Side-chain edits to a minibinder against a HEPN domain-containing protein

The target, a HEPN domain-containing protein from Bacillales, has the sequence: MVMLRKSEEKYESALDDFSKGRYDSCVSNLYYSAFQATTAYMIQQGVLANKHRQVRSFVNKELAKTGLITRESAKLYNRLMDQRSDADYDVQLFEEDEAEGLLTGTKKLLDEIHRLID

The starting design, a 91-residue minibinder, has the sequence: MSYLEIYELIIKNGYDIPGLDMPDEESKEKAKEMKEKAKKAKTEEERMSLLLIAKAAENVKEYREADIEGRKFGREEGRKEAREARKKRNQ

In silico complex, binder last:
């Protein structure tokens, strides 16, 4: 599934960014990885969405509240999307421990989504 | 035909997917309209496309509410974690 492959490539890019100290880029790539994997599952389930807010709604309403993913993973998705928001960004950079936590949590979320797709 | 194939047809044919800010009365009318058009569809592909759009329109209000809740939650949790990480570093 092409969208899942794109999601995997984004996660690999985030790992590379992390190893090179590019923590803001790392977090951005983590968000897009989660967004693409979730969108792949949504389409597989016949849920139309192509906008960031629609995908977040699905995560919270259809995945977390029903127990298909952990609440911790849903919290992570919401944090990743909040970090993407224009309104909250200035020039502040993420630090290593913050990025590492998001990297680990995103891997868990991706594993949960992949199990739903299979 | 898979939902992915129908999704691609919806995008290719330029159908509008209802947005979360669509007024509730408009979204209800859109759902009804799409269901009625689906009954008159000439192909199964068109019928399924219209029914998926109708389903999206029916869900607008609940999805808008879930988006709002998720945004509040994500912002509060992110600020909390940043504060805790900084404390551990003894800033």
């Amino acid at each position: 599934m092409v969208m899942l492959r794109k999601s995997e490539e984004k996660y690999e890019s985030a790992l590379d960014d992390f190893s090179k100290g590019r923590y803001d880029s790392c977090v951005s790539n983590l968000y897009y990885s989660a967004f693409q994997a979730t969108t792949a599952y949504m389409i597989q389930q016949g849920v139309l969405a192509n906008k960031h807010r629609q995908v977040r709604s699905f995560v919270n309403k259809e995945l977390a509240k029903t127990g298909l993913i952990t609440r911790e993973s849903a919290k992570l998705y919401n944090r990743l999307m909040d970090q993407r928001s224009d309104a909250d960004y200035d020039v502040q950079l993420f630090e290593e421990d913050e990025a590492e936590g998001l990297l680990t949590g995103t891997k868990k979320l991706l594993d949960e989504i992949h199990r739903l797709i299979d | 035909m898979s939902y992915l194939e129908i999704y691609e047809l919806i995008i290719k044919n330029g159908y509008d997917i209802p947005g979360l800010d669509m007024p509730d009365e408009e979204s209800k009318e859109k759902a009804k309209e799409m269901k009625e058009k689906a009954k008159k569809a000439k192909t199964e592909e068109e019928r399924m496309s219209l029914l998926l759009i109708a389903k999206a329109a029916e869900n607008v209000k609940e999805y808008r509410e879930a988006d709002i809740e998720g945004r509040k939650f994500g912002r509060e949790e992110g600020r909390k974690e940043a504060r805790e990480a900084r404390k551990k570093r003894n800033q």

All structures and outcomes described here are computed predictions, and none has been measured experimentally.

The site has a hydrophobic portion, formed by target I43 and the loop carrying V47 and L48, and a largely basic helical portion that includes R53, R56, K61, K65, K75 and R79, with acidic D82 nearby. In the starting design, binder helices 1 and 3 and the loop after helix 1 gather around target L48, while helix 4 runs along the charged surface. Each step edits the running best, the most favorably predicted design so far, and is compared with it.

Step 1. Carrying L50F, in helix 3, the binder is predicted to attach to the target about as firmly as before. Neither leucine nor phenylalanine makes a lasting target contact here, so the larger ring adds nothing directly to the interface. Binder A56 loses its packing against target L48, at no evident cost. The starting design remains the running best.

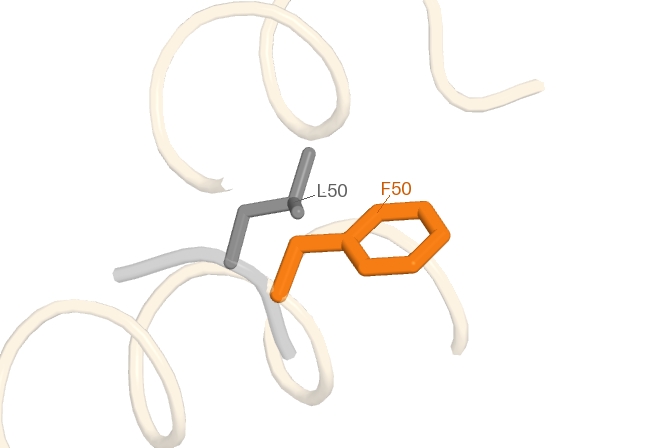
Binder edit L50F, with no target residue near enough to draw; close-ups show the old side chain in gray, the new one in orange and any target residues in blue. Dashes in these pictures mark polar contacts in a single prediction; a bond that most other predictions lack is treated as absent in the text.

Step 2. For the Y63K variant, edited in helix 4, predicted affinity relative to the running best rises. The tyrosine packs against target V47, S57, F58 and K61 and hydrogen-bonds to target E62, whereas the lysine keeps only the backbone hydrogen bond to S57. Nearby, binder D67 shifts its backbone hydrogen bond from target S57 to R56 and now packs on S57. Since position 63 itself loses contacts, the benefit may come from a flexible side chain letting the helix settle better than a rigid ring does. Y63K is carried forward.

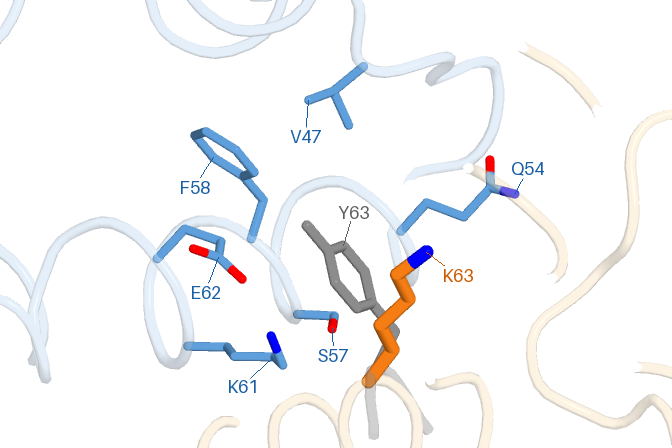
Binder edit Y63K beside target V47, Q54, S57, F58, K61 and E62.

Step 3. With L50F in helix 3 and I68K in helix 4, the target is predicted to be engaged better than by the running best. Neither position touches the target consistently, before or after, so the contacts offer no explanation. The neutral result of L50F alone hints at a role for I68K, but that result comes from a different background, and I68K is never tested separately. Both edits are carried forward.

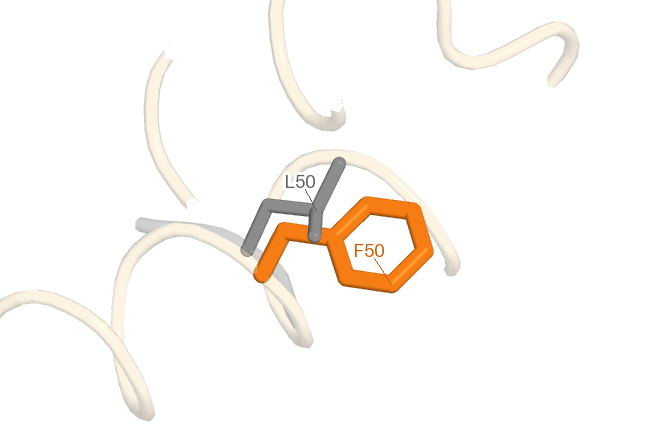
Binder edit L50F, with no target residue within drawing distance.

Step 4. D67N, in helix 4, probably leaves the binder holding the target far less tightly, according to the prediction. The aspartate forms salt bridges with target R53 and R56 and packs on R53 and S57. Asparagine is almost the same size but uncharged, and with it no reliable bound arrangement emerges. The negative charge beside these arginines therefore appears to be what matters, and D67 stays.

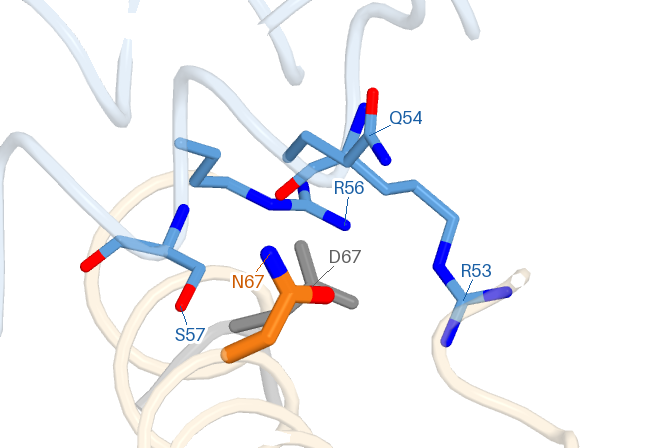
Binder edit D67N, laid onto the earlier design's pose, with target R53, Q54, R56 and S57.

Step 5. The computed binding call for E62Y, also in helix 4, is a large loss. Binder E62 only grazes target K61 in the running best, yet the tyrosine variant cannot be placed on the target with confidence. Losing an acid near a basic surface, or adding a bulky ring, could be responsible, but so faint a contact does not account for the size of the effect. The edit is dropped.

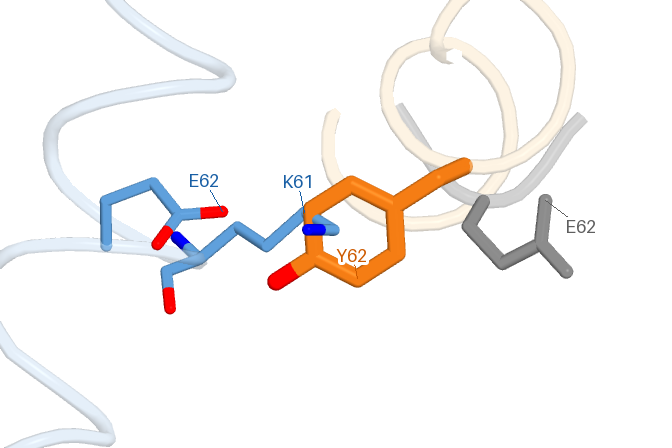
Binder edit E62Y, superimposed on the earlier pose, with target K61 and E62.

Step 6. Carrying P18L, in the loop after helix 1, the binder is expected to attach much less firmly. The backbone of P18 hydrogen-bonds to target Q54, while the variant has no dependable pose. Leucine could in principle make the same backbone bond, which suggests that proline serves by restricting the loop's shape and so positioning its neighbors. P18 is retained.

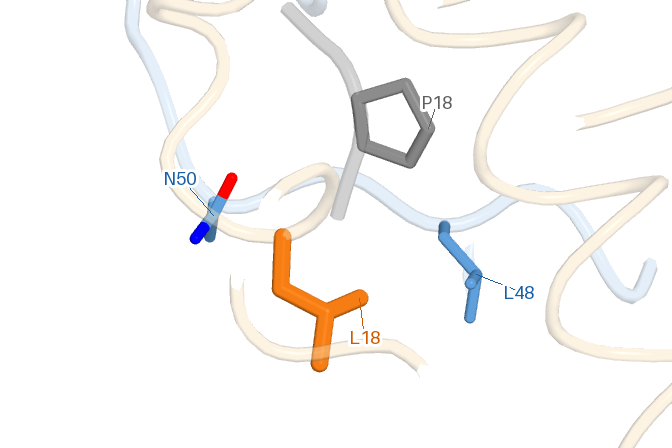
Binder edit P18L, laid onto the earlier pose, with target L48 and N50.

Step 7. For the I17V variant, in the same loop, predicted affinity falls sharply. Isoleucine packs on target L48 and N50, but valine, one carbon smaller, reaches only L48. Binder Y7 gains packing on N50 and loses it on I43, binder Y3 and L20 lose their packing on target Q45 and Q54 respectively, and binder R71 comes close to the like-charged target R56. A small gap in this hydrophobic cluster seems to unsettle much of the interface, and the edit is discarded.

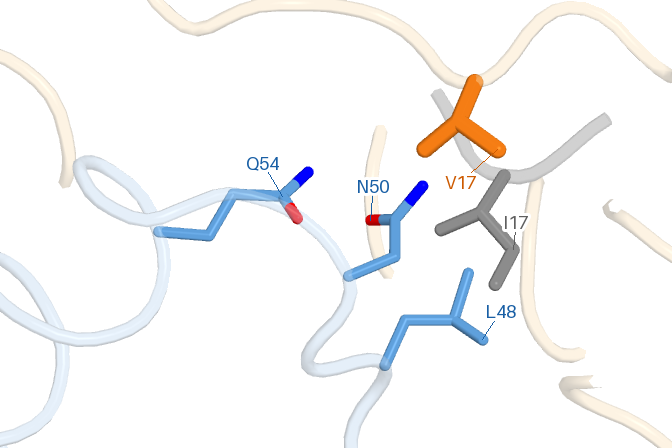
Binder edit I17V with target L48, N50 and Q54.

Step 8. With L52E in place in helix 3, the target is predicted to be engaged far worse than by the running best. The leucine rests against target G46 and L48, and the glutamate variant yields no trustworthy complex. A carboxylate here would probably have to shed water against a nonpolar surface with no compensating charge. L52 stays.

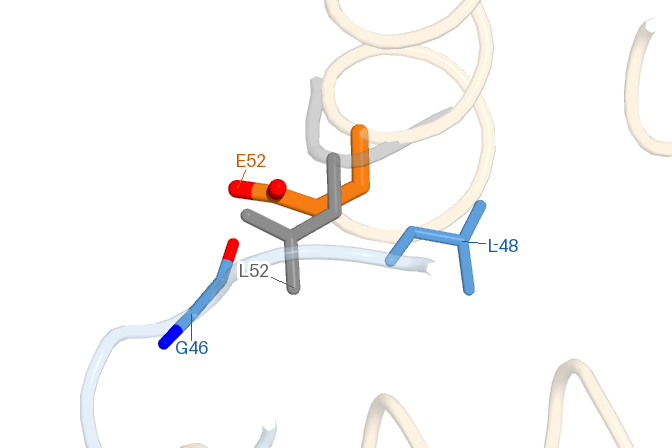
Binder edit L52E with target G46 and L48.

Step 9. D67L, in helix 4, is predicted to leave the binder attached much less tightly. Leucine cannot reproduce the aspartate's salt bridges to target R53 and R56, and the bound arrangement again becomes uncertain. Since polar asparagine and hydrophobic leucine both fare badly, the simplest inference is their shared lack of charge. The running best is unchanged.

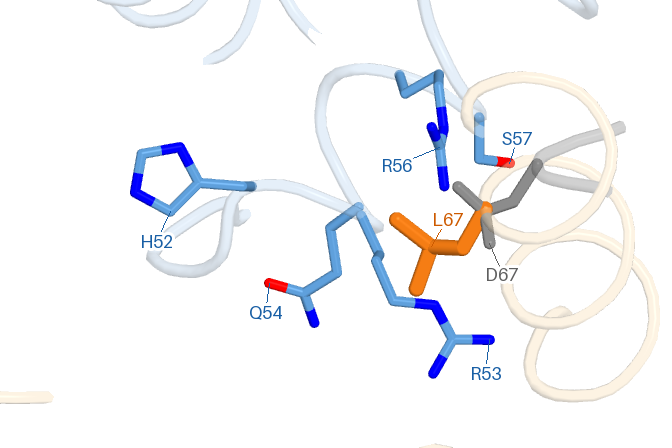
Binder edit D67L, superimposed on the earlier pose, with target H52, R53, Q54, R56 and S57.

Step 10. The predicted binding call for G70L, one turn further along helix 4, is a heavy loss. The glycine lies in light contact with target R56, N60 and N78, and the leucine variant finds no convincing placement. Having no side chain probably lets the helix approach closely here, whereas leucine would push it away, along with the neighboring acids. G70 is kept.

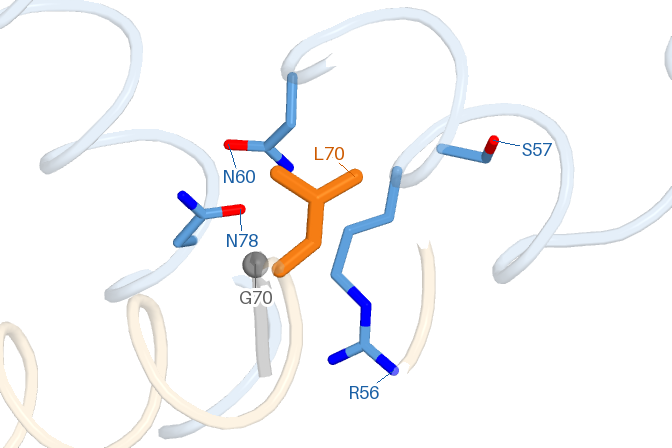
Binder edit G70L, laid onto the earlier pose, with target R56, S57, N60 and N78.

Step 11. Carrying G78E and R89K, both in helix 4, the binder is predicted to attach less firmly. Binder G78 brushes target R79, but the glutamate forms no salt bridge with that arginine and instead grazes acidic target D82. Meanwhile, binder R89 has a salt bridge to target E95 that the shorter lysine does not maintain. Either change could contribute, and neither is carried forward.

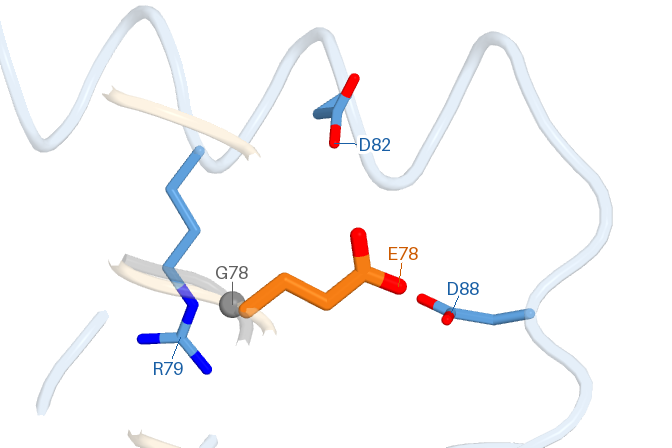
Binder edit G78E with target R79, D82 and D88.

Step 12. For the K63F variant, in helix 4, computed affinity drops steeply. Phenylalanine keeps the backbone hydrogen bond to target S57 and adds packing on V47, S57 and K61, much like the original tyrosine. Binder E62 gains a salt bridge to target K61, but binder E69 loses its bridge to K65, binder D67 stops packing on S57, and binder R71 approaches target R56. Both aromatic residues thus fare worse than lysine despite touching more of the target, perhaps because a ring displaces the helix. K63 stays.

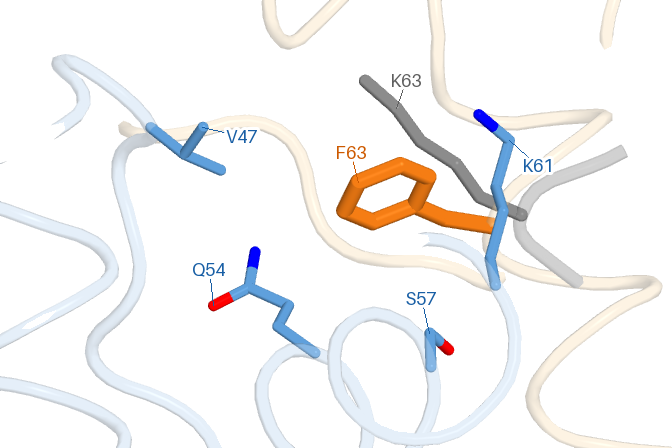
Binder edit K63F with target V47, Q54, S57 and K61.

Step 13. With I53L in helix 3 and G78D in helix 4, modelled engagement of the target is far worse than for the running best. The leucine packs on target L48, which the isoleucine only skims. The aspartate, replacing a glycine that brushes target R79, lies near the like-charged D82, and binder R71 again nears target R56. Repulsion is a plausible cause and would fit step 11, although neither step isolates the acid at position 78. Both edits are dropped.

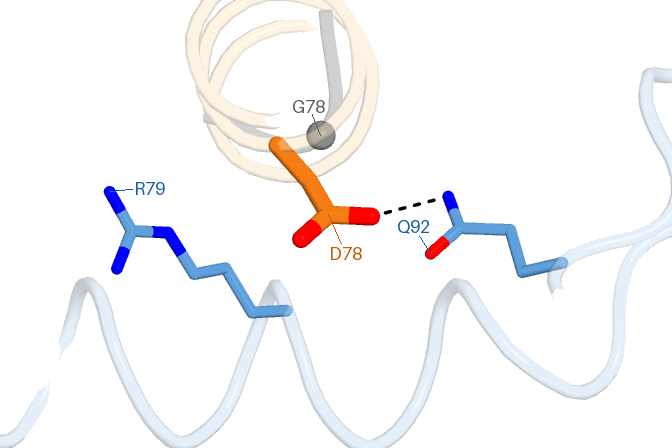
Binder edit G78D with target R79 and Q92.

Step 14. F73E, in helix 4, probably leaves the binder gripping the target more tightly, as modelled. The phenylalanine makes only marginal contact with target N78. Glutamate hydrogen-bonds to N78, packs on target K75 and forms a salt bridge with target R71, so an acid appears to suit this polar, basic patch better than a ring. Further along, binder K88 gains a salt bridge to target D97, while binder R75 loses its packing on D82. F73E joins the running best.

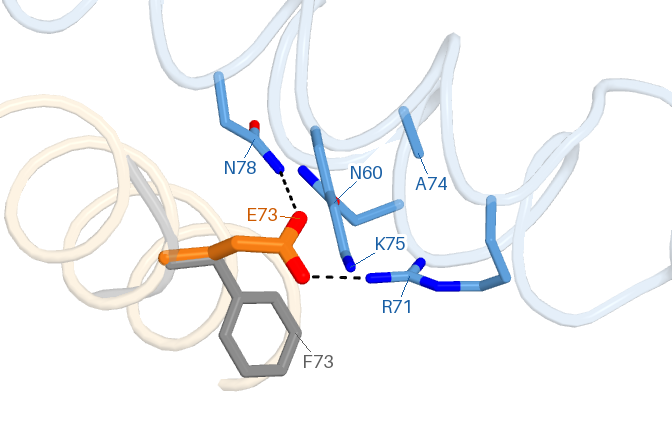
Binder edit F73E with target N60, R71, A74, K75 and N78.

Step 15. The computed binding call for L52I, in helix 3, is a large loss. Isoleucine still packs on target L48 but no longer on G46. Helix 1 also loosens: binder Y3 and L4 lose their packing on target Q45 and I43, and binder Y7 loses its hydrogen bond to the backbone of A49. Taken with L52E, this suggests that the position needs leucine's shape as well as its hydrophobicity, and L52 is retained.

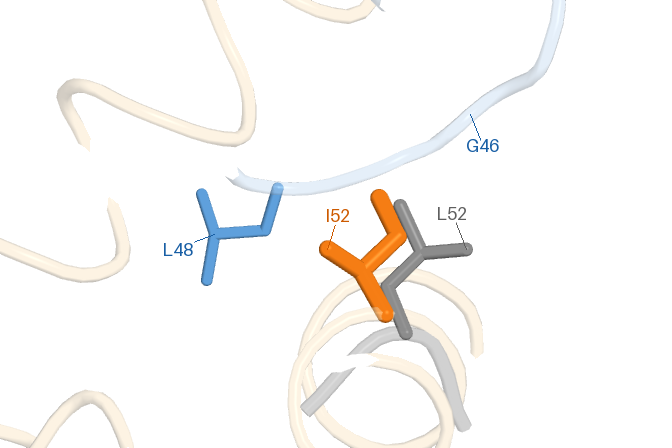
Binder edit L52I with target G46 and L48.

Step 16. Carrying K55P in helix 3 and R75E in helix 4, the binder is expected to attach less firmly. Binder K55 lightly touches target Q45, G46 and V47, contacts that proline gives up, and proline may also distort the helix. At binder position 75, an arginine grazing target D82 becomes a glutamate likely to repel it. Binder Y3 gains packing on target L48, but the same helix 1 contacts are lost as in step 15. The two effects cannot be separated, and neither edit is kept.

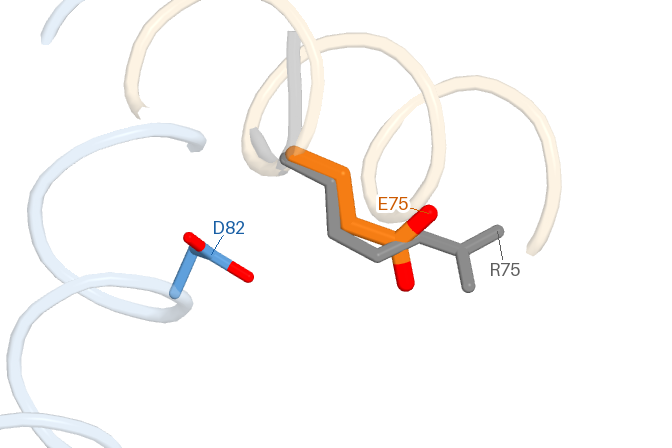
Binder edit R75E with target D82.

Step 17. For the variant with A56G in helix 3 and G74A in helix 4, predicted affinity falls a long way. Binder position 56 loses its slight contact with target L48. At position 74, where glycine skims target N78, R79 and D82, alanine packs on N78 and D82, while binder E77 and E81 lose their packing on target K75 and R79. The added methyl may prop helix 4 off the surface, or the new glycine may weaken helix 3. The pair is discarded.

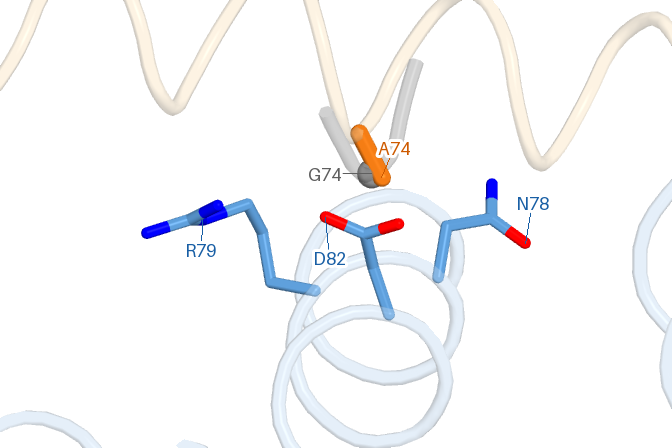
Binder edit G74A with target N78, R79 and D82.

The best design overall is that of step 14, carrying L50F, Y63K, I68K and F73E. It is predicted to bind far better than the starting design, with a confidently modelled interface. Its sequence is: MSYLEIYELIIKNGYDIPGLDMPDEESKEKAKEMKEKAKKAKTEEERMSFLLIAKAAENVKEKREADKEGRKEGREEGRKEAREARKKRNQ

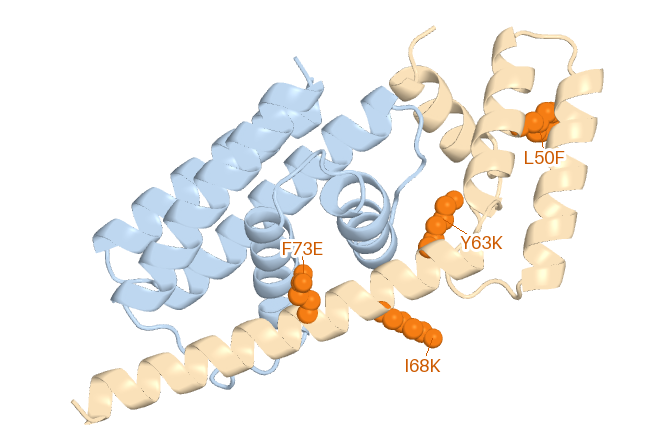
The whole final complex, with the target in pale blue, the binder in pale orange and the side chains that differ from the start as orange spheres.

For this target, the predictions favor a closely fitted hydrophobic cluster around target L48, built from binder Y7, I10, I17 and L52, with P18 in the adjoining loop. Even conservative replacements of I17 and L52 are best avoided. Along the basic surface they favor acidic binder side chains, notably D67 against target R53 and R56 and E73 against target R71 and N78, supported by D21, E69, E77 and E81, with E62 left in place.

The predictions also favor lysine over an aromatic ring at binder position 63, and glycine at position 70, where helix 4 passes close to the target. With less certainty, because the evidence comes from paired edits, they favor keeping F50 and K68 together, retaining glycine at binder positions 74 and 78, and avoiding acids at binder positions 75 and 78, near target D82.